# A nanobody against a head decoration protein from Micrococcales

The surface this nanobody covers on the Micrococcales head decoration protein is built around two strands rich in alanine and threonine. Beside them lie a loop presenting proline and lysine, loops carrying acidic side chains, and short helical segments.

Target sequence: MPGIVSKTLGSGDFRWLLHTHGIRDAVTTAMLDVSTFTKATHYPDGYFKSGLIVNIADPKAVKPFTGAAGEKLAFLMGDHETDGVEDRAAAFLFHGSIRTGFLPVSANLPAAAPAGFYFTAGV

Starting nanobody: QLQLVESGGGLVQAGGSMRLSCAASGFIPYYLMGWHRQAPGKQRELVAKIFNIGPKYDDSVKGRFTISRDNTKNTVYLQMNSLKVEDTAVYYCAAEDVLGRRKETYWGQGTQVTVSS

The predicted pose of the binder on its target:
Amino acid sequence: MPGIVSKTLGSGDFRWLLHTHGIRDAVTTAMLDVSTFTKATHYPDGYFKSGLIVNIADPKAVKPFTGAAGEKLAFLMGDHETDGVEDRAAAFLFHGSIRTGFLPVSANLPAAAPAGFYFTAGV
Amino acid sequence: QLQLVESGGGLVQAGGSMRLSCAASGFIPYYLMGWHRQAPGKQRELVAKIFNIGPKYDDSVKGRFTISRDNTKNTVYLQMNSLKVEDTAVYYCAAEDVLGRRKETYWGQGTQVTVSS
């Protein structure tokens, strides 16, 4: 029941998150480096969508995930409004089980789940 | 609504130490916690923020101040060592909501720190 998850995790579509057991220990606080994101790709409607994939290698300056060596995959928890300029604090999943078919953007997502993640293609 | 209450401020001699506490009414892992300060006649400025992997400090306090937190007590601390007269300010606890759709920051009432020479 993905809808029940939203009461503790923020707003938006959480169908990409397979389950919420142990979620408090799988989520970290970090700072979006908003200037490194592109409106057309990442926030065309004025907000970042829940499940946005990011590179959290530097949690003080979280950037778009590109799949480059040294990047660390994480997933944005909940919809976050942005003006495209101000950096913004947010919560990110760094460990968990992901339904990849429900992600808002899956470009550059590795086929094999990095350590700490389990990917399922199905619903 | 998250509420933040600072304590531990007061008068201290230059070169001394002081520890500030910030008690939160909610679960602080859902917030990016930090300390700011405002000296007389100046803008409020960042002192420190605490991330899960480590803290970030303003250059003026790096090496002298340490931010830490105790999630079981919903409390954030600022240990201030080697205090200078320039550190005199009202110190504010801040919590940035990391789960809300809109950007919101909650502030404590502030605690005065006065460093005498």

All structures and binding changes here are a computational model's predictions, not experimental observations. Numbering is sequential along each chain, with no antibody scheme, and residues belong to the nanobody unless I assign them to the target.

At the start, CDR3 lies along target R88 to A91 and reaches the acidic loops. CDR2 covers target T28, A30, M31, P59 and K60, while CDR1 meets target R24 and A89. Each mutant is compared with the parent sequence, meaning the best design so far.

## 1. Y30→N and G100→Y

The predicted interaction of the Y30→N, G100→Y mutant loses strength against the parent sequence. Y30 in CDR1 only grazes target T8 and R24, while G100 in CDR3 hydrogen-bonds through its backbone to target R88. The mutant cannot be placed reliably. A tyrosine ring may crowd the space around the glycine, but either change could be responsible.

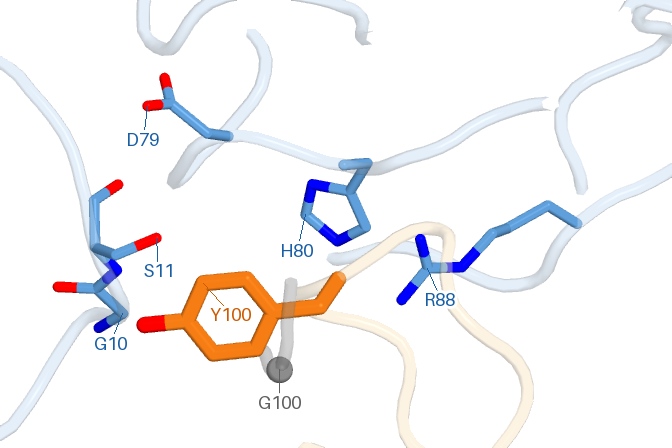
G100→Y laid onto the parent's pose, with the old side chain gray, the new one orange, and target G10, S11, D79, H80 and R88 blue. Throughout, dashed lines are the polar contacts of just the one model drawn; the description keeps to bonds found in a majority of the models.

## 2. L32→E

In our computational screen, L32→E is predicted to weaken binding. L32 in CDR1 rests against target A89, and with glutamate there the model finds no dependable pose. An alanine methyl group offers nothing to a carboxylate, so I suspect the cost is burying an unpaired charge.

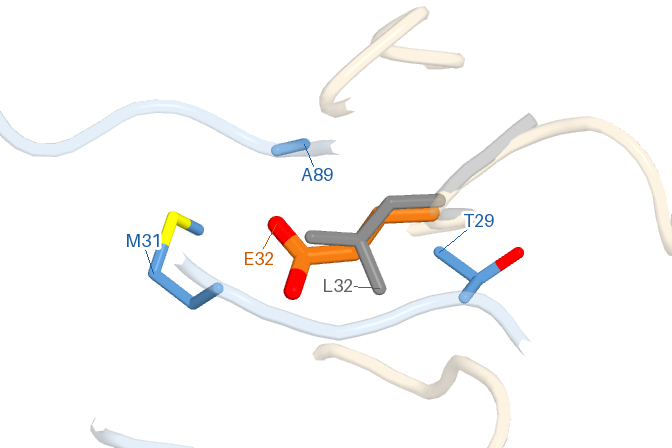
L32→E laid onto the parent's pose, beside target T29, M31 and A89.

## 3. V98→A

I'd call V98→A a big winner for predicted binding, and it enters the parent sequence. V98 in CDR3 sits against target T29, A89, A90 and A91, with its backbone hydrogen-bonded to target H80 and A91. Alanine keeps all of this, while E96 loses its packing against target A89. The contacts alone don't explain the gain; perhaps a smaller, unbranched side chain lets the backbone settle with less strain.

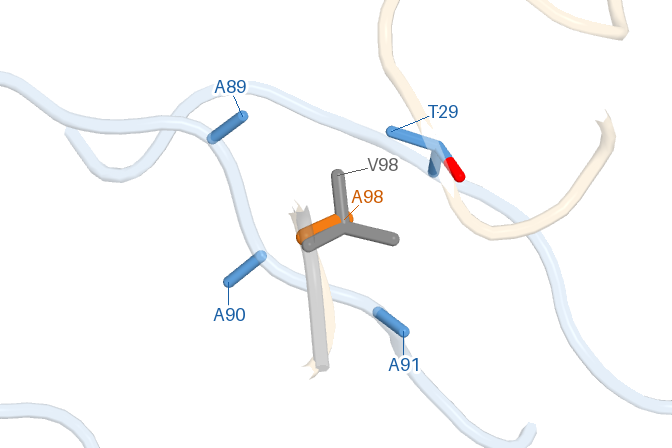
V98→A with target T29, A89, A90 and A91.

## 4. F51→L

The modelled interaction weakens with F51→L. The F51 ring in CDR2 spans target A30 and M31 on the strand and target P59 and K60 on the loop, whereas leucine holds only the last of these. I53 picks up target K60 and E96 engages target A89, but that apparently fails to make up for the lost coverage.

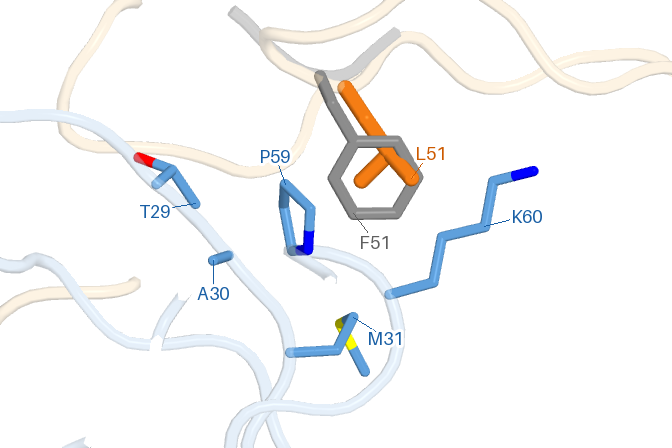
F51→L with target T29, A30, M31, P59 and K60.

## 5. F27→E and F51→E

Our screen predicts much weaker binding for F27→E with F51→E. In the parent sequence, F27 in CDR1 leans on target R24, and F51 covers the largely nonpolar patch around target M31 and P59. No convincing pose emerges for the mutant. Glutamate could in principle pair with a nearby arginine or lysine, but it is probably a poor substitute for the packing these rings supply.

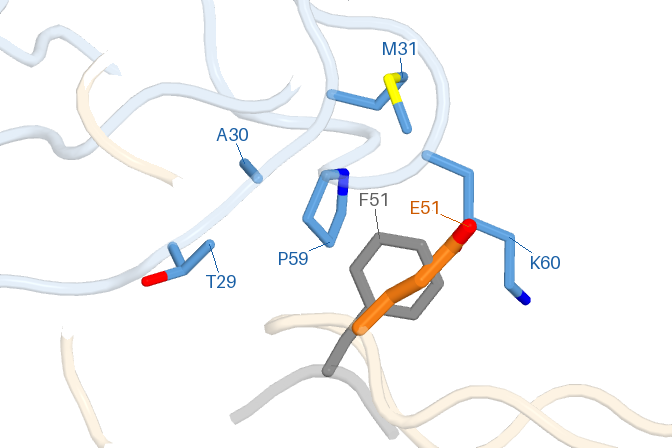
F51→E laid onto the parent's pose, near target A30, M31, P59 and K60.

## 6. Y30→Q and F51→D

I'd call Y30→Q with F51→D a heavy loser for predicted binding. Y30 only brushes target T8, R24, V27 and T29, while F51 is well seated between strand and loop. The mutant's placement is too uncertain to read contacts from. I suspect the acid on the nonpolar patch, although the glutamine may contribute.

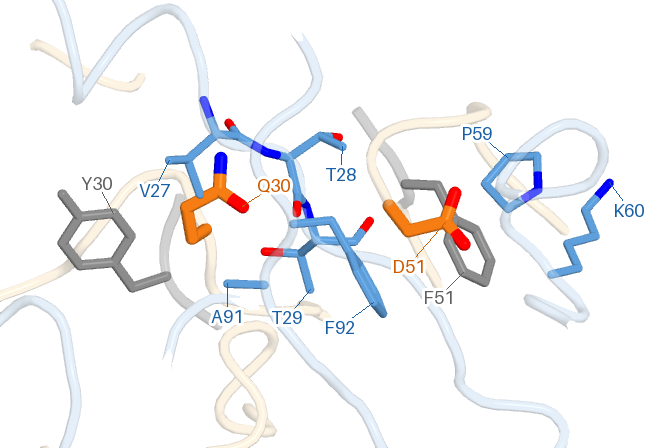
F51→D and Y30→Q laid onto the parent's pose, with target V27, T28, T29, P59 and K60.

## 7. A98→V and R101→P

With A98→V and R101→P, the computed interaction falls far below that of the parent sequence. R101 in CDR3 lies against target Y47, forms salt bridges with target D79 and E81, and hydrogen-bonds through its backbone to target E81 and R88. Proline has neither the charge nor a backbone NH, and valine restores the less favored side chain against target A89 and A90. Both plausibly hurt, though there is no trustworthy pose to show how.

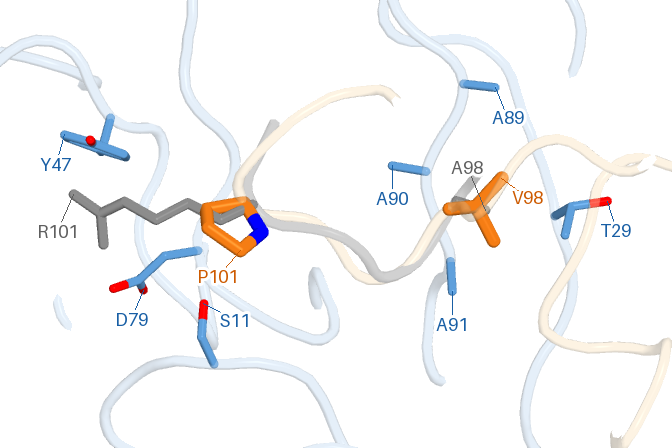
A98→V and R101→P with target T29, Y47, D79 and A89 to A91.

## 8. I53→M and K103→G

In the screen, I53→M with K103→G is predicted to weaken binding sharply. I53 in CDR2 rests on target P59, whereas methionine merely skims target K72. K103 in CDR3 pairs with target E86, hydrogen-bonds to the backbone of target D87 and lies along target R88; glycine keeps only a faint touch on that arginine. Y30 and L99 gain packing on target T8 and M77, respectively, which seems too little to offset losses in both loops.

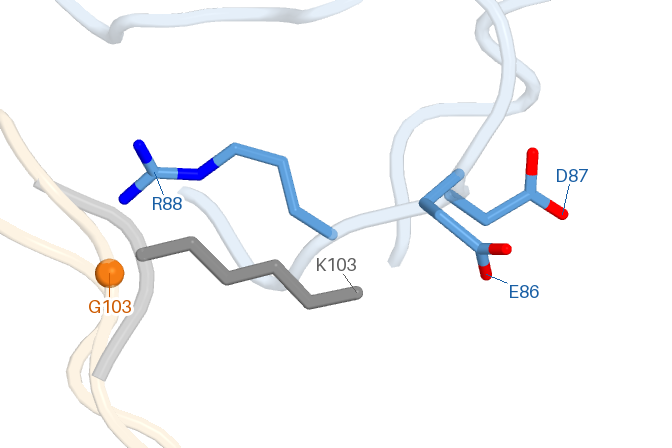
K103→G with target E86, D87 and R88.

## 9. F51→L and G54→I

I'd call F51→L with G54→I a winner for predicted binding, and both changes carry forward. Leucine gives up the ring's contact with target P59 but covers target T29, A30, M31 and K60. G54 has no steady contact, while I54 reaches target P59 and K60 as I53 lets go of the proline.

Since F51→L alone loses against the same parent sequence, G54→I makes the difference here. My reading is that the two aliphatic side chains share the patch, leucine mainly on the strand and isoleucine on the loop.

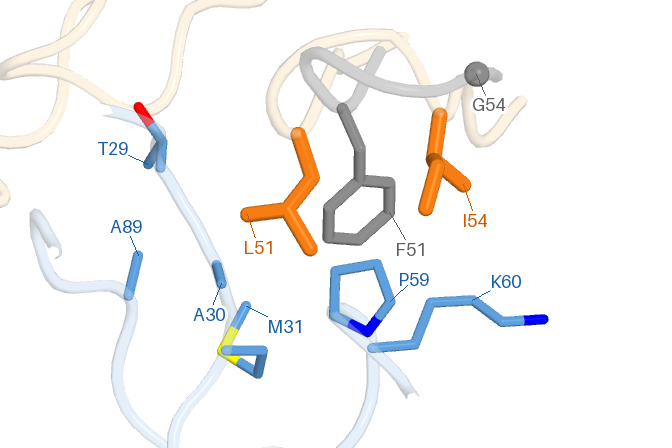
F51→L and G54→I with target T29, A30, M31, P59, K60 and A89.

## 10. A98→V

The predicted interaction of the A98→V mutant loses strength against the parent sequence. Valine keeps the backbone hydrogen bonds to target H80 and A91 and even adds packing on target T29 and A91, though Y30 comes off target V27. Alanine is thus preferred in two backgrounds. The site is probably tight enough that extra contact comes at the price of crowding.

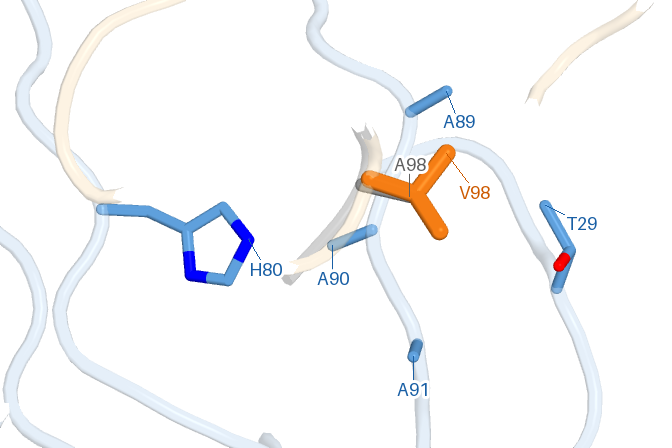
A98→V with target T29, H80 and A89 to A91.

## 11. L32→M and A98→R

Our screen predicts a large drop in binding for L32→M with A98→R. L32 and A98 both sit against target A89, and the mutant has no reliable bound arrangement. If valine is already too bulky at 98, a long, charged arginine should fit worse, although I cannot separate its effect from the methionine's.

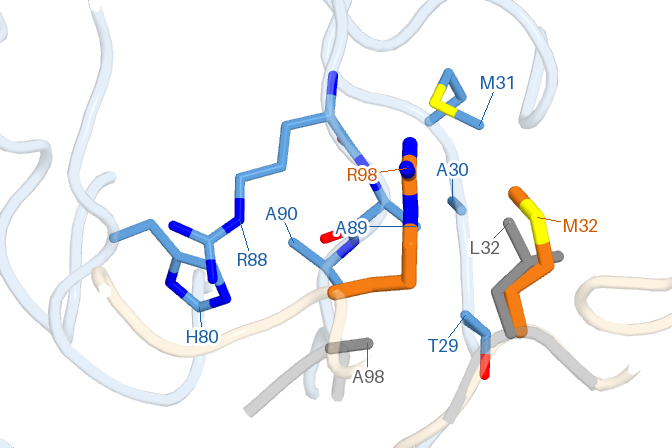
A98→R and L32→M laid onto the parent's pose, with target T29, M31, H80, A89 and A90.

## 12. P29→D and G100→A

I'd count P29→D with G100→A a winner for modelled binding, and both join the parent sequence. In CDR1, the backbone hydrogen bond from P29 to target T29 gives way to a salt bridge between D29 and target R24. A100 keeps glycine's backbone bond to target R88, though R102 loses its own. Y30 also gains packing on target T29, and L51 on target A89. The new charge pair is an attractive explanation, but alanine may also steady CDR3, and neither change is tested alone.

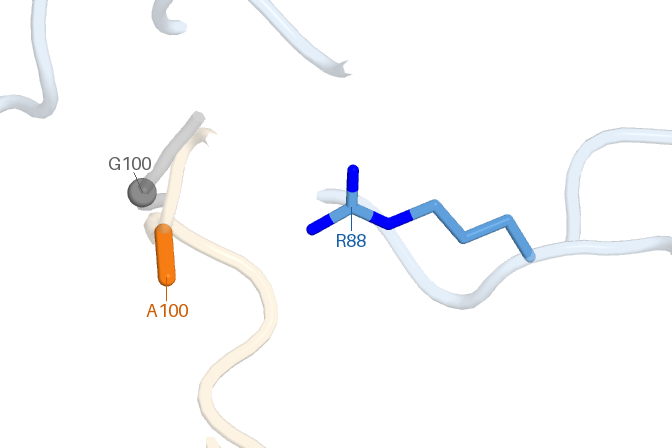
G100→A with target R88.

## 13. L99→I and R101→K

The computed interaction weakens with L99→I and R101→K. L99 in CDR3 rests on target A91, while isoleucine lies against target T8 and G10 instead. K101 preserves arginine's packing and backbone hydrogen bonds but loses the salt bridges to target D79 and E81. Positive charge alone may be insufficient without the reach and breadth of a guanidinium group, though the shift at 99 could matter too.

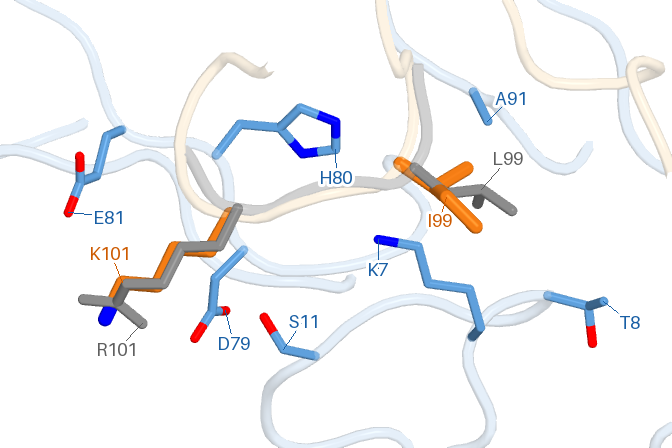
R101→K and L99→I with target T8, D79, H80, E81 and A91.

## 14. Y30→D and R101→N

In the screen, Y30→D with R101→N is predicted to weaken binding greatly. D30 stays on target T29 and trades packing on target V27 for a salt bridge to target R24, which F27 no longer covers. N101 still hydrogen-bonds to target E81 and R88, but being short and neutral it loses target Y47 and the salt bridges. A98 also loses its backbone bond to target A91, so the disturbance seems to spread along CDR3.

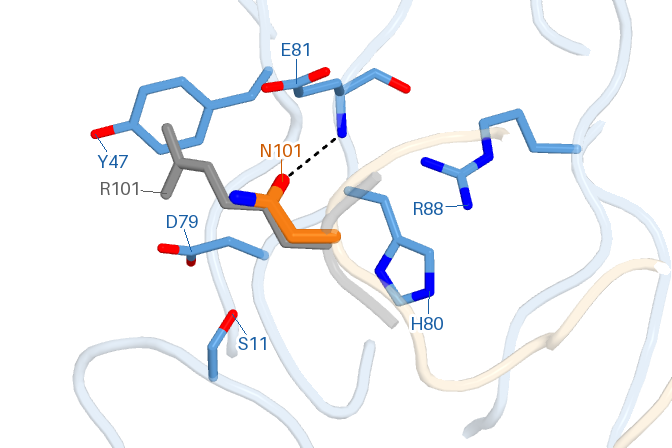
R101→N with target Y47, D79, H80, E81 and R88.

## 15. L51→I and L99→V

I'd call L51→I with L99→V a loser for predicted binding. I51 keeps target T29, A30 and M31 but misses target A89, and V99 replaces leucine's packing on target A91 with glancing contacts. L32 gains target M31 and E96 bonds to the backbone of target A89, while F27 and A98 slip off target R24 and T29, respectively. Both new side chains branch closer to the backbone, which may deny them leucine's reach.

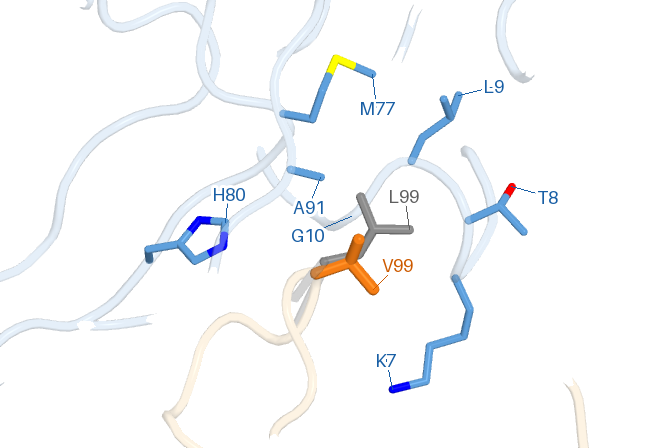
L99→V with target K7, T8, G10, H80 and A91.

## 16. A98→E and L99→S

With A98→E and L99→S, the modelled interaction is far weaker than that of the parent sequence. E98 hydrogen-bonds to target T29 but loses the backbone pairing with target A91. S99 leaves that alanine to bond with the backbone of target K7, and D97 forms a salt bridge to the same lysine. Meanwhile, Y30 comes off target T29 and L51 off target A89. The new polar contacts apparently cannot repay a poorer central fit.

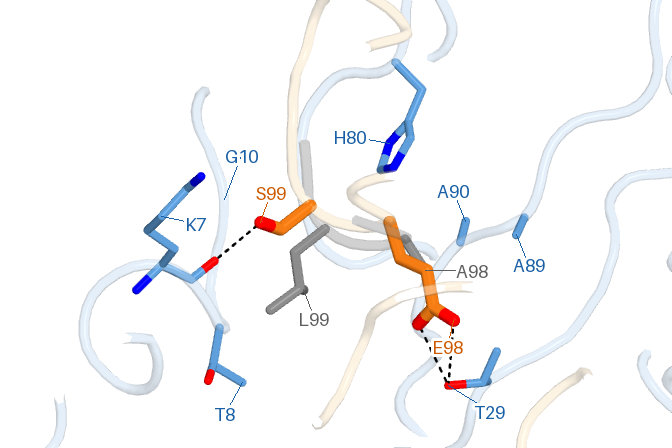
A98→E and L99→S with target K7, T29, H80, A89 and A90.

## What this target wants from a binder

The best design is mutant 12, which carries P29→D, F51→L, G54→I, V98→A and G100→A. It is predicted to bind far better than the start, with a confidently modelled interface.

Final sequence: QLQLVESGGGLVQAGGSMRLSCAASGFIDYYLMGWHRQAPGKQRELVAKILNIIPKYDDSVKGRFTISRDNTKNTVYLQMNSLKVEDTAVYYCAAEDALARRKETYWGQGTQVTVSS

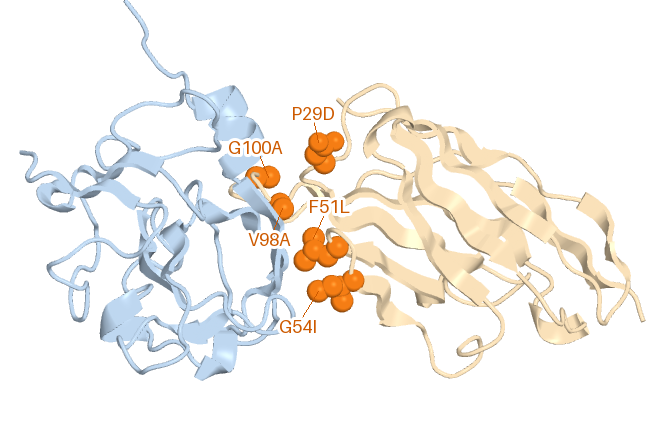
The final complex, with the target pale blue, the nanobody pale orange, and side chains that differ from the start as orange spheres.

The predictions favor a CDR3 whose backbone hydrogen-bonds to target H80, R88 and A91. The clearest preference is for a small side chain, alanine, at 98. On the evidence of paired changes, they also favor leucine at 99, alanine or glycine at 100, arginine at 101 for target D79 and E81, and lysine at 103 for target E86.

In CDR2 they favor nonpolar coverage, with L51 on the target's strands and I54 on target P59 and K60, while N52 hydrogen-bonds to target T28. In CDR1, the favored arrangement puts F27 and D29 against target R24, Y30 on target V27 and T29, and L32 on target A89.

They argue against acids at 32 or 51, bulk or charge at 98, and giving up the salt bridges at 101 and 103. Trimming F51 to leucine is favored only when I54 is there to cover the neighboring target loop.